Student: The target is a bacterial PepSY domain-containing protein: MSDSDTSSDNKVTRSNVIDKVEAYEGHPLDTDTYTFKEPEQNEDGDWGFSILDKEGNLEGSYIVTSDGEVTKYDENGGEIE

The starting nanobody, numbered sequentially along its chain, is: DVQLQESGGGLVQAGGSLRLSCAASGSISEFNSLGWWRQAPGKEREFVARIVGRIIEYLADSVKGRFTISIDSAENTLALQMNRLKPEDTAVYYCFAERGSKYWGQGTQVTVSS

Every structure and binding outcome discussed here comes from computation, not experiment.

What happens with the nanobody replacements R54S, I55L and I56L, all in CDR2?

Tutor: Predicted affinity falls. In the starting binder, R54 forms a salt bridge with target D44, I55 rests against target E40, N42, W47, G48 and I63, and I56 lies on target G48, F49 and S61. The mutant cannot be placed reliably. Losing the charge or reshaping the isoleucines could each be responsible. The starting design remains our reference, the best so far, on which each mutant is built.

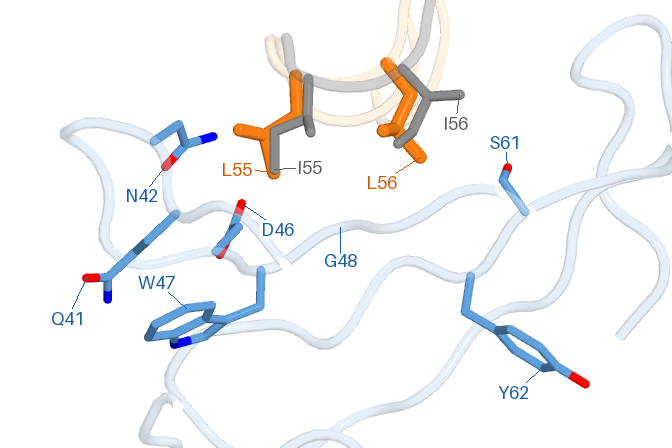
Binder replacements I55L and I56L, with old side chains in gray, new ones in orange, and target residues including N42, W47, G48 and S61 in blue. Here and below, any dashes link polar atoms that lie close in one sampled model; the text goes by what most predictions agree on, which may be fewer bonds.

Student: What about V52T, R54T and Y58F, also in CDR2?

Tutor: Predicted affinity is far lower, and no dependable binding arrangement emerges. In the reference, binder V52 touches target I63, Y73 and G77. Binder Y58 lies against target L58, E75, N76 and G77, and hydrogen bonds to target S61 and the D74 backbone. The mutant makes position 52 more polar, removes the charge at 54 and deletes the hydroxyl at 58, so the blame cannot be assigned.

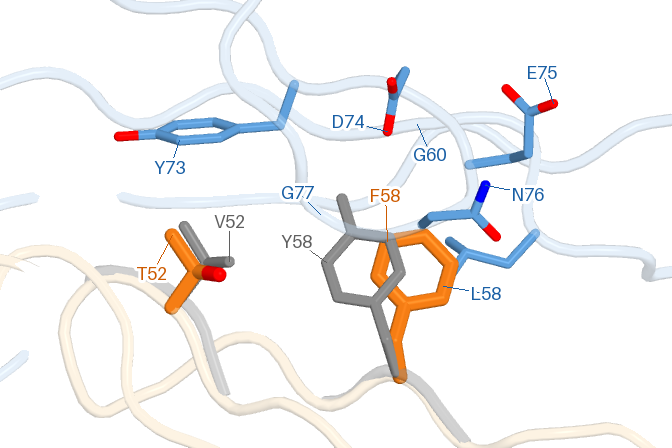
Binder Y58F and V52T, overlaid on the reference pose, with target L58, Y73, D74 and G77.

Student: How does S29R in CDR1 fare?

Tutor: Predicted affinity rises. The serine only grazes target D44, whereas arginine leans against target E43 and forms salt bridges with both E43 and D44. Its length and positive charge probably suit this acidic loop. Binder Y58 also gains a hydrogen bond to the backbone of target S61. This mutant becomes the reference.

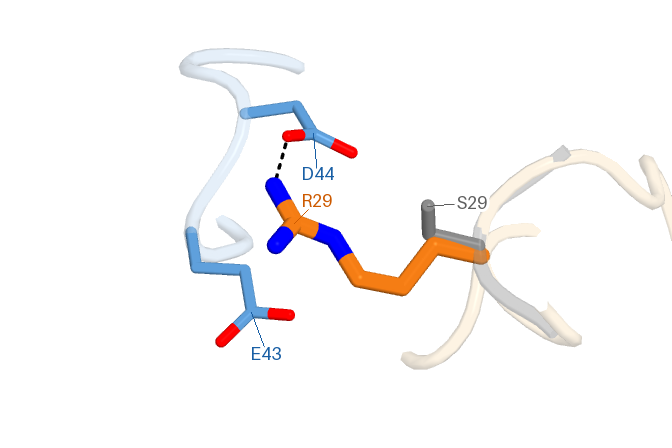
Binder S29R beside target E43 and D44.

Student: With R29 in place, what does Y58I do?

Tutor: It lowers predicted affinity. Isoleucine keeps the contact with target L58, but loses the packing against target E75, N76 and G77 and the hydrogen bonds to S61 and D74. In this setting, a shorter side chain without a polar tip seems unable to make up for what tyrosine supplies. The reference keeps Y58.

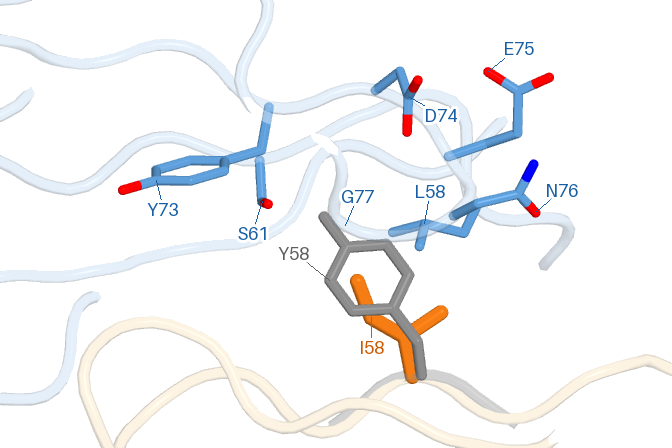
Binder Y58I with target L58, S61 and the stretch from Y73 to G77.

Student: And R29Y?

Tutor: Predicted affinity falls, so R29 stays. Tyrosine merely brushes target E43, and the salt bridges to E43 and D44 disappear. A large neutral ring apparently does not replace the positive charge in this particular reference.

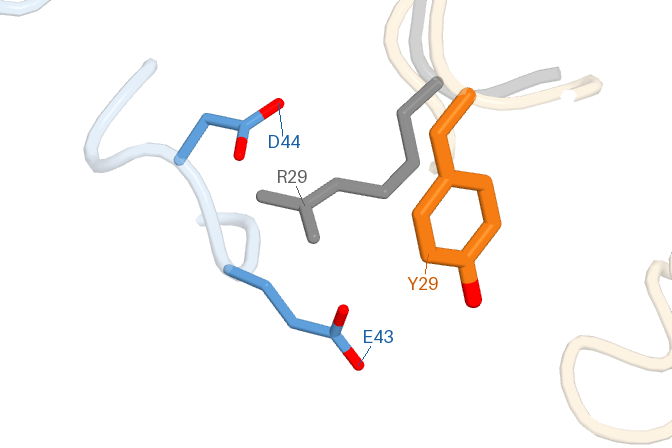
Binder R29Y next to target E43 and D44.

Student: Suppose CDR2 takes G53P, R54V and Y58S together.

Tutor: Then predicted affinity falls steeply. The reference uses the backbone of binder G53 to hydrogen bond with target N42. Proline restricts the backbone and lacks an amide hydrogen, valine cannot form the salt bridge to target D44, and serine offers little of tyrosine's surface. Any of these could matter, but the mutant's placement is too uncertain to tell, and it is set aside.

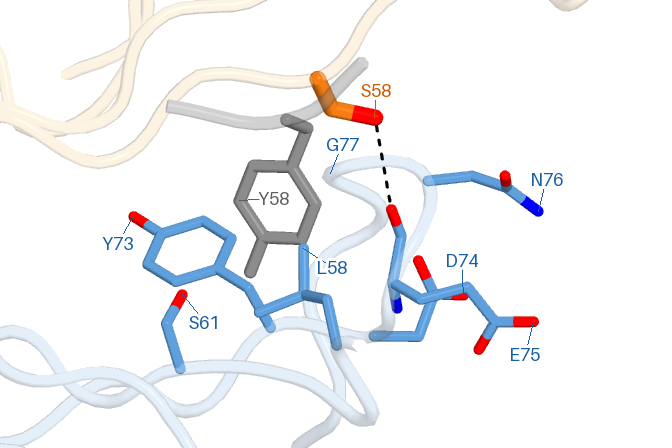
Binder Y58S with target L58, S61, D74 and N76.

Student: What does G53Y do on its own?

Tutor: Predicted affinity is higher. The backbone hydrogen bond to target N42 survives, and the new ring settles against target D46, I63 and T65, covering strand surface that glycine cannot reach. Elsewhere, binder framework residue F47 gains contact with target N76, binder I55 loses target E40, and binder Y58 loses its bonds to the target backbone at S61 and D74. The added packing presumably outweighs those losses. Y53 joins R29 in the reference.

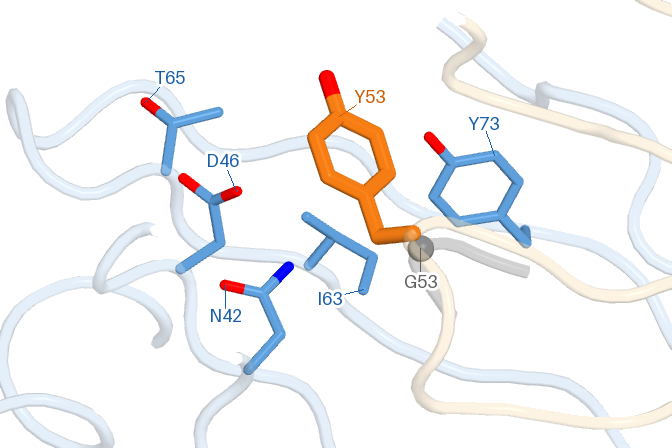
Binder G53Y among target N42, D46, I63, T65 and Y73.

Student: How about N32K in CDR1, Y58I in CDR2 and E98R in CDR3?

Tutor: That mutant has lower predicted affinity and is dropped. Binder positions 32 and 98 make no lasting target contact before or after. Binder I58 touches target L58 and N76, but gives up E75, G77 and the hydrogen bond to S61. This resembles the earlier result for Y58I alone, although indirect effects of the charge changes cannot be excluded.

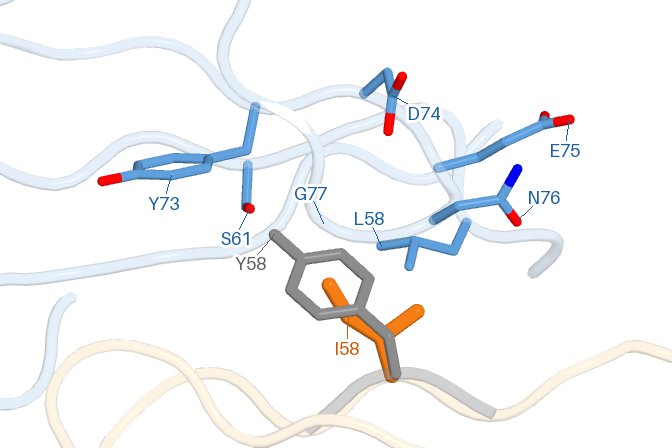
Binder Y58I near target L58, S61, E75, N76 and G77.

Student: What is the result of Y53E?

Tutor: A large fall in predicted affinity. Glutamate preserves the backbone bond to target N42 and still touches I63, but loses the packing against D46 and T65. It also brings a negative charge close to target D46. Repulsion probably adds to the cost of removing the ring.

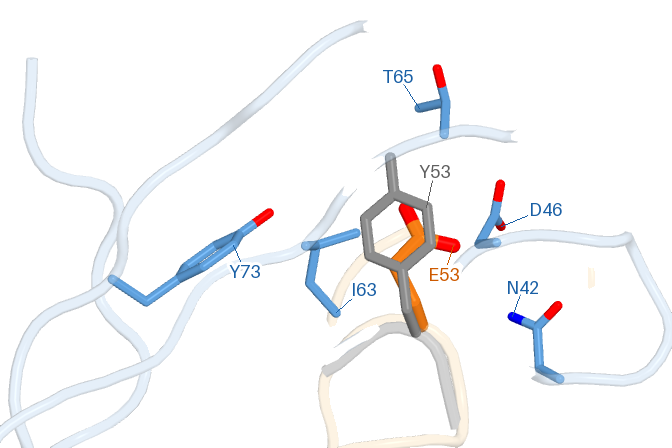
Binder Y53E with target N42, D46, I63 and T65.

Student: And R29I combined with R50N and Y53W in CDR2?

Tutor: Predicted affinity is much lower. Binder I29 loses the salt bridges to target E43 and D44. In the reference, binder R50 hydrogen bonds to the backbone of target N76 and G77 and rests on G77, while the shorter asparagine hardly reaches either. Binder W53 retains tyrosine's contacts and adds a hydrogen bond to target Y73, and binder V52 picks up target G77. The lost arginines are therefore the likelier cause, though tryptophan's own effect is not isolated.

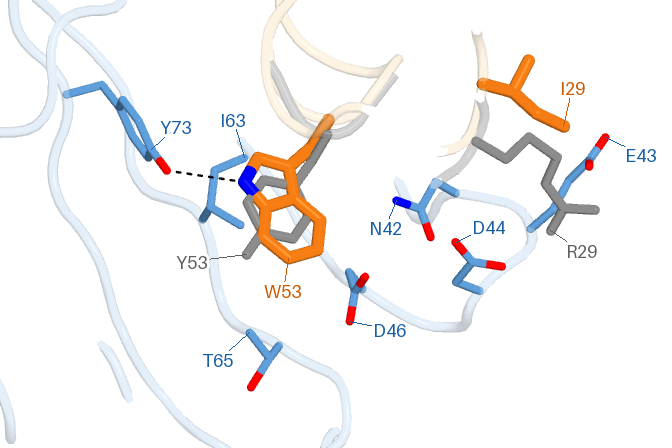
Binder Y53W and R29I with target N42, E43, D44, D46 and Y73.

Student: What follows from Y58P?

Tutor: Predicted affinity falls sharply, with no trustworthy pose for the complex. Proline cannot reproduce tyrosine's hydrogen bond to target S61 and is unlikely to span target L58 and E75 to G77. It may also distort the binder's backbone, but that is an inference from general chemistry.

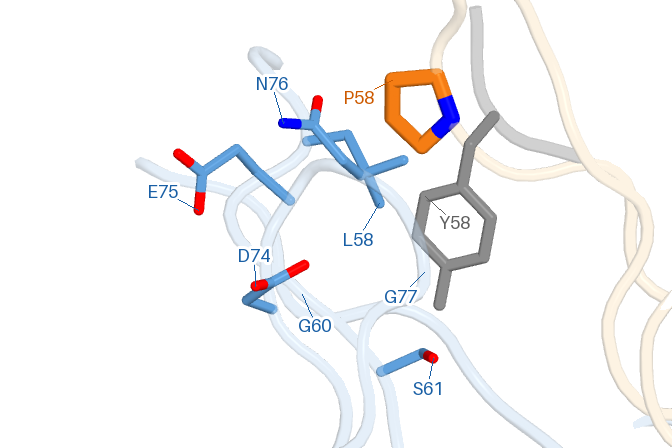
Binder Y58P, superimposed on the reference pose, with target L58, S61 and D74 to G77.

Student: Does V52I make a difference?

Tutor: Predicted affinity is essentially unchanged. Both side chains sit against target I63 and Y73, so the extra carbon seems tolerated without finding a new partner. Binder Y58 regains its hydrogen bond to the target D74 backbone, while binder R50 loses its bond to the target N76 backbone. The reference keeps valine.

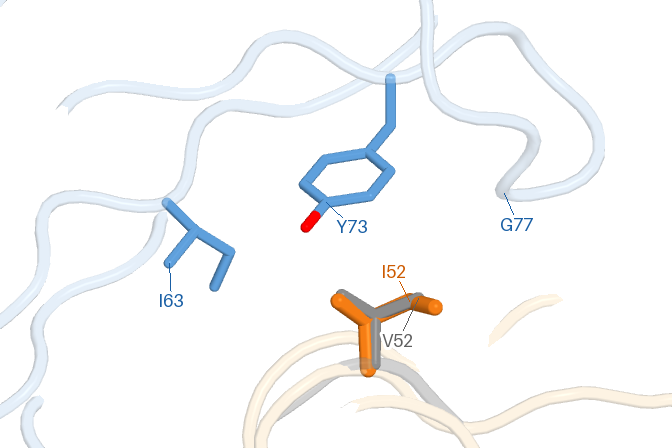
Binder V52I beside target I63, Y73 and G77.

Student: What about R50E?

Tutor: It leaves predicted affinity far lower. Glutamate only skims target N76 and G77, losing arginine's hydrogen bonds and packing. Arginine can donate hydrogen bonds to backbone carbonyl oxygens, whereas a charged glutamate cannot. A negative charge may also be unwelcome on such an acidic target.

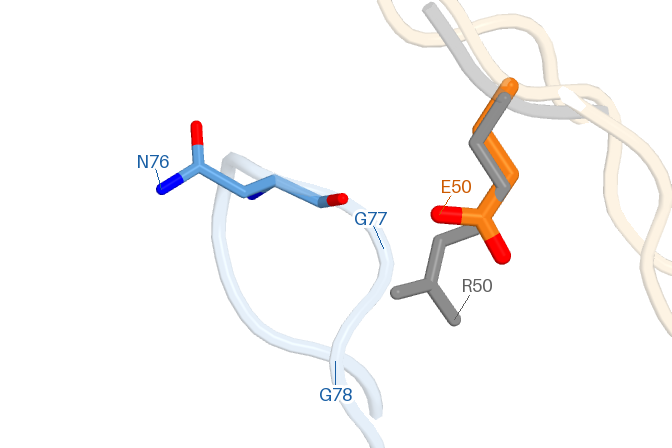
Binder R50E facing target N76, G77 and G78.

Student: And R50Q at the same position?

Tutor: Predicted affinity falls, though less severely. Glutamine holds a hydrogen bond to the backbone of target G77, but loses the bond to N76 and the packing against G77. A neutral donor appears to do only part of arginine's job, and R50 stays.

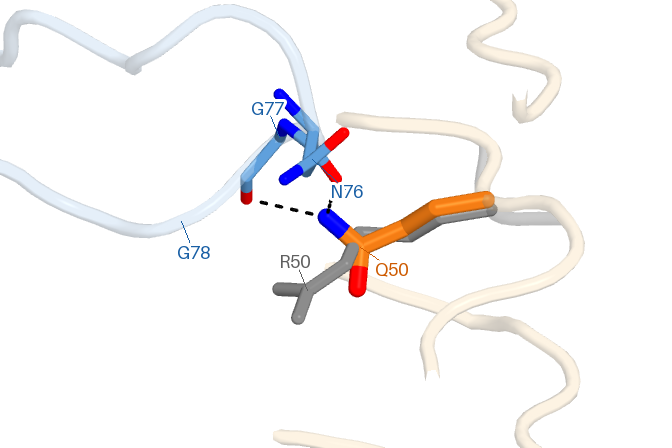
Binder R50Q with target N76, G77 and G78.

Student: How do R29S, Y53D and R54E behave together?

Tutor: Predicted affinity falls a long way, and the mutant has no reliable placement. It removes both arginines that pair with the target's E43 and D44 loop, along with the ring lying on target D46, I63 and T65. Acids at binder positions 53 and 54 would plausibly repel this patch, but the separate contributions are unknown.

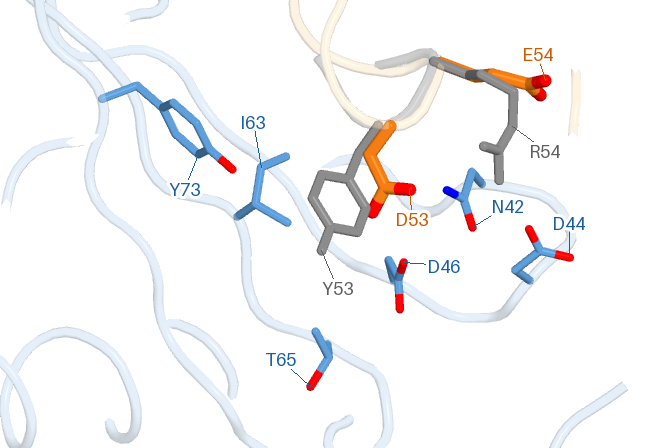
Binder Y53D and R54E with target N42, D44, D46, I63 and T65.

Student: What happens with V52L, E57T and Y58I in CDR2?

Tutor: Predicted affinity rises, and all three enter the reference. Binder L52 keeps target Y73 but loses I63. Binder T57 has no persistent contact, where glutamate just grazed target L58. Binder I58 touches target L58 and N76, without tyrosine's hydrogen bond to S61. Meanwhile, binder I55 gains packing against target E40 and Q41.

The contacts at the replaced positions do not explain the rise. Better seating of I55 or removal of a negative charge might help, but no single replacement earns the credit, especially as Y58I alone lowers predicted affinity in an earlier reference.

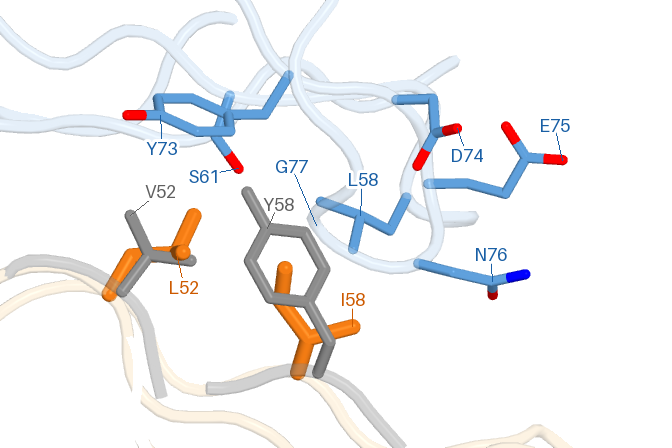
Binder Y58I and V52L with target L58, S61, Y73 and N76.

Student: From there, what does L52R do?

Tutor: Predicted affinity is much lower. Arginine still lies against target Y73 and even adds a hydrogen bond to the G77 backbone, while binder F47 loses contact with target N76. Those changes hardly explain so large a fall. One possibility is that a charged group is costly to accommodate here, close to binder R50. Leucine stays.

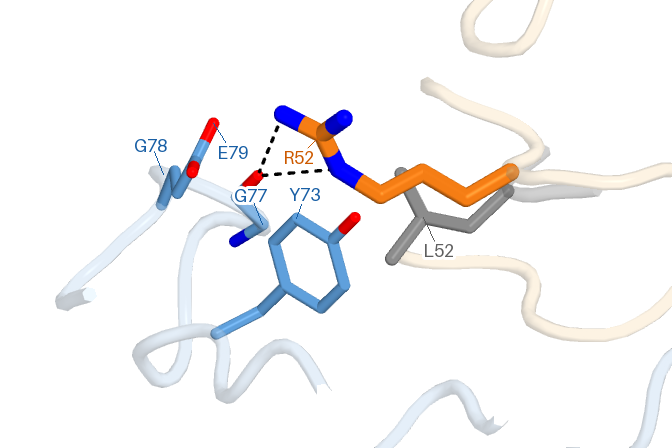
Binder L52R near target Y73, G77, G78 and E79.

Student: What does R29Y do in the current reference?

Tutor: Predicted affinity stays about level, and R29 is retained. As before, tyrosine gives up the salt bridges to target E43 and D44 for a glancing touch on E43. The contacts do not reveal why this is costly in the earlier reference but not here. Perhaps the altered CDR2 makes the binder less dependent on position 29.

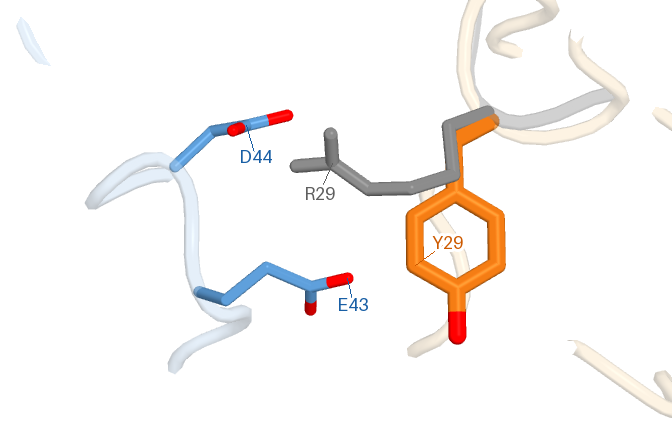
Binder R29Y alongside target E43 and D44.

Student: And R29K, Y53F and I56P together?

Tutor: Predicted affinity falls heavily, and no convincing pose is found. Lysine keeps the charge at 29 and phenylalanine keeps the ring at 53. Proline is the most drastic change, replacing the isoleucine that lies on target G48, F49 and S61 and constraining the backbone. That makes I56P the natural suspect, although this mutant does not isolate it.

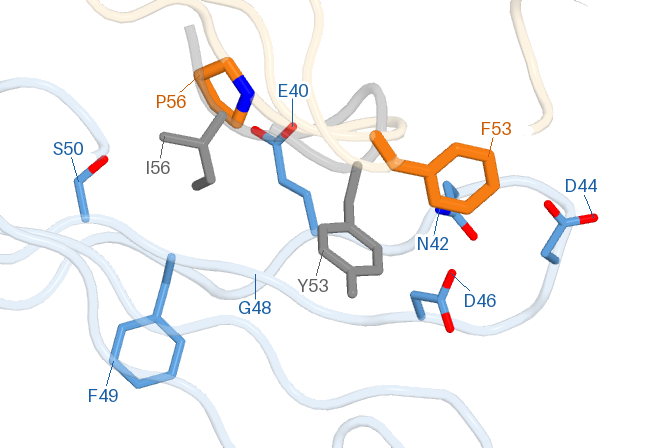
Binder I56P and Y53F, laid over the reference pose, with target N42, D46, G48 and F49.

Student: Which design comes out best overall?

Tutor: The one carrying S29R, V52L, G53Y, E57T and Y58I. Its predicted affinity is far higher than that of the start, and its interface is modelled with confidence. Its sequence is: DVQLQESGGGLVQAGGSLRLSCAASGSIREFNSLGWWRQAPGKEREFVARILYRIITILADSVKGRFTISIDSAENTLALQMNRLKPEDTAVYYCFAERGSKYWGQGTQVTVSS

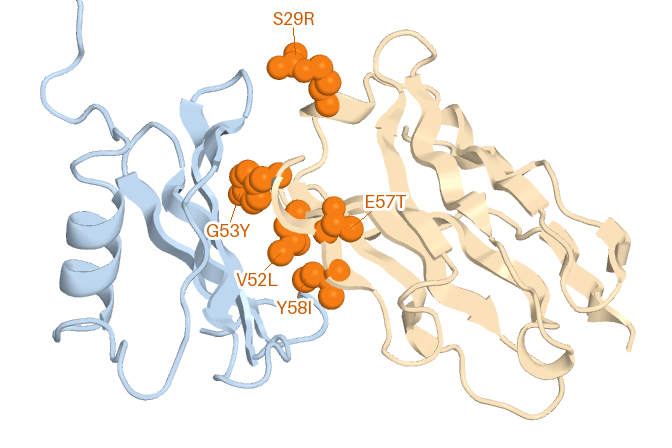
The whole final complex, with the target in pale blue, the binder in pale orange and side chains that differ from the start as orange spheres.

Student: So what does this target want from a binder?

Tutor: The predictions favor an interface carried mainly by CDR2, with nonpolar and aromatic side chains on the target's strands. Binder I55 covers target E40 to N42 and D46 to G48, while I56 covers G48, F49 and S61, though neither is varied alone. Position 53 favors tyrosine, with its ring against target D46 and I63 and its backbone bonded to N42. Position 52 suits an aliphatic side chain against target Y73.

Along the target's loops, they favor arginine. Binder R50 bonds to the backbone of target N76 and G77, R54 pairs with target D44, and R29 pairs with target E43 and D44. Support is firmest for R50, since the benefit of R29 depends on the background and R54 changes only alongside other replacements. Binder position 58 needs to cover target L58 and N76, with tyrosine preferred in earlier references and isoleucine coming out ahead only together with L52 and T57.

The predictions argue against acids at binder positions 50 and 53, arginine at 52, and proline at 58 or, less certainly, elsewhere in the contacting stretch of CDR2.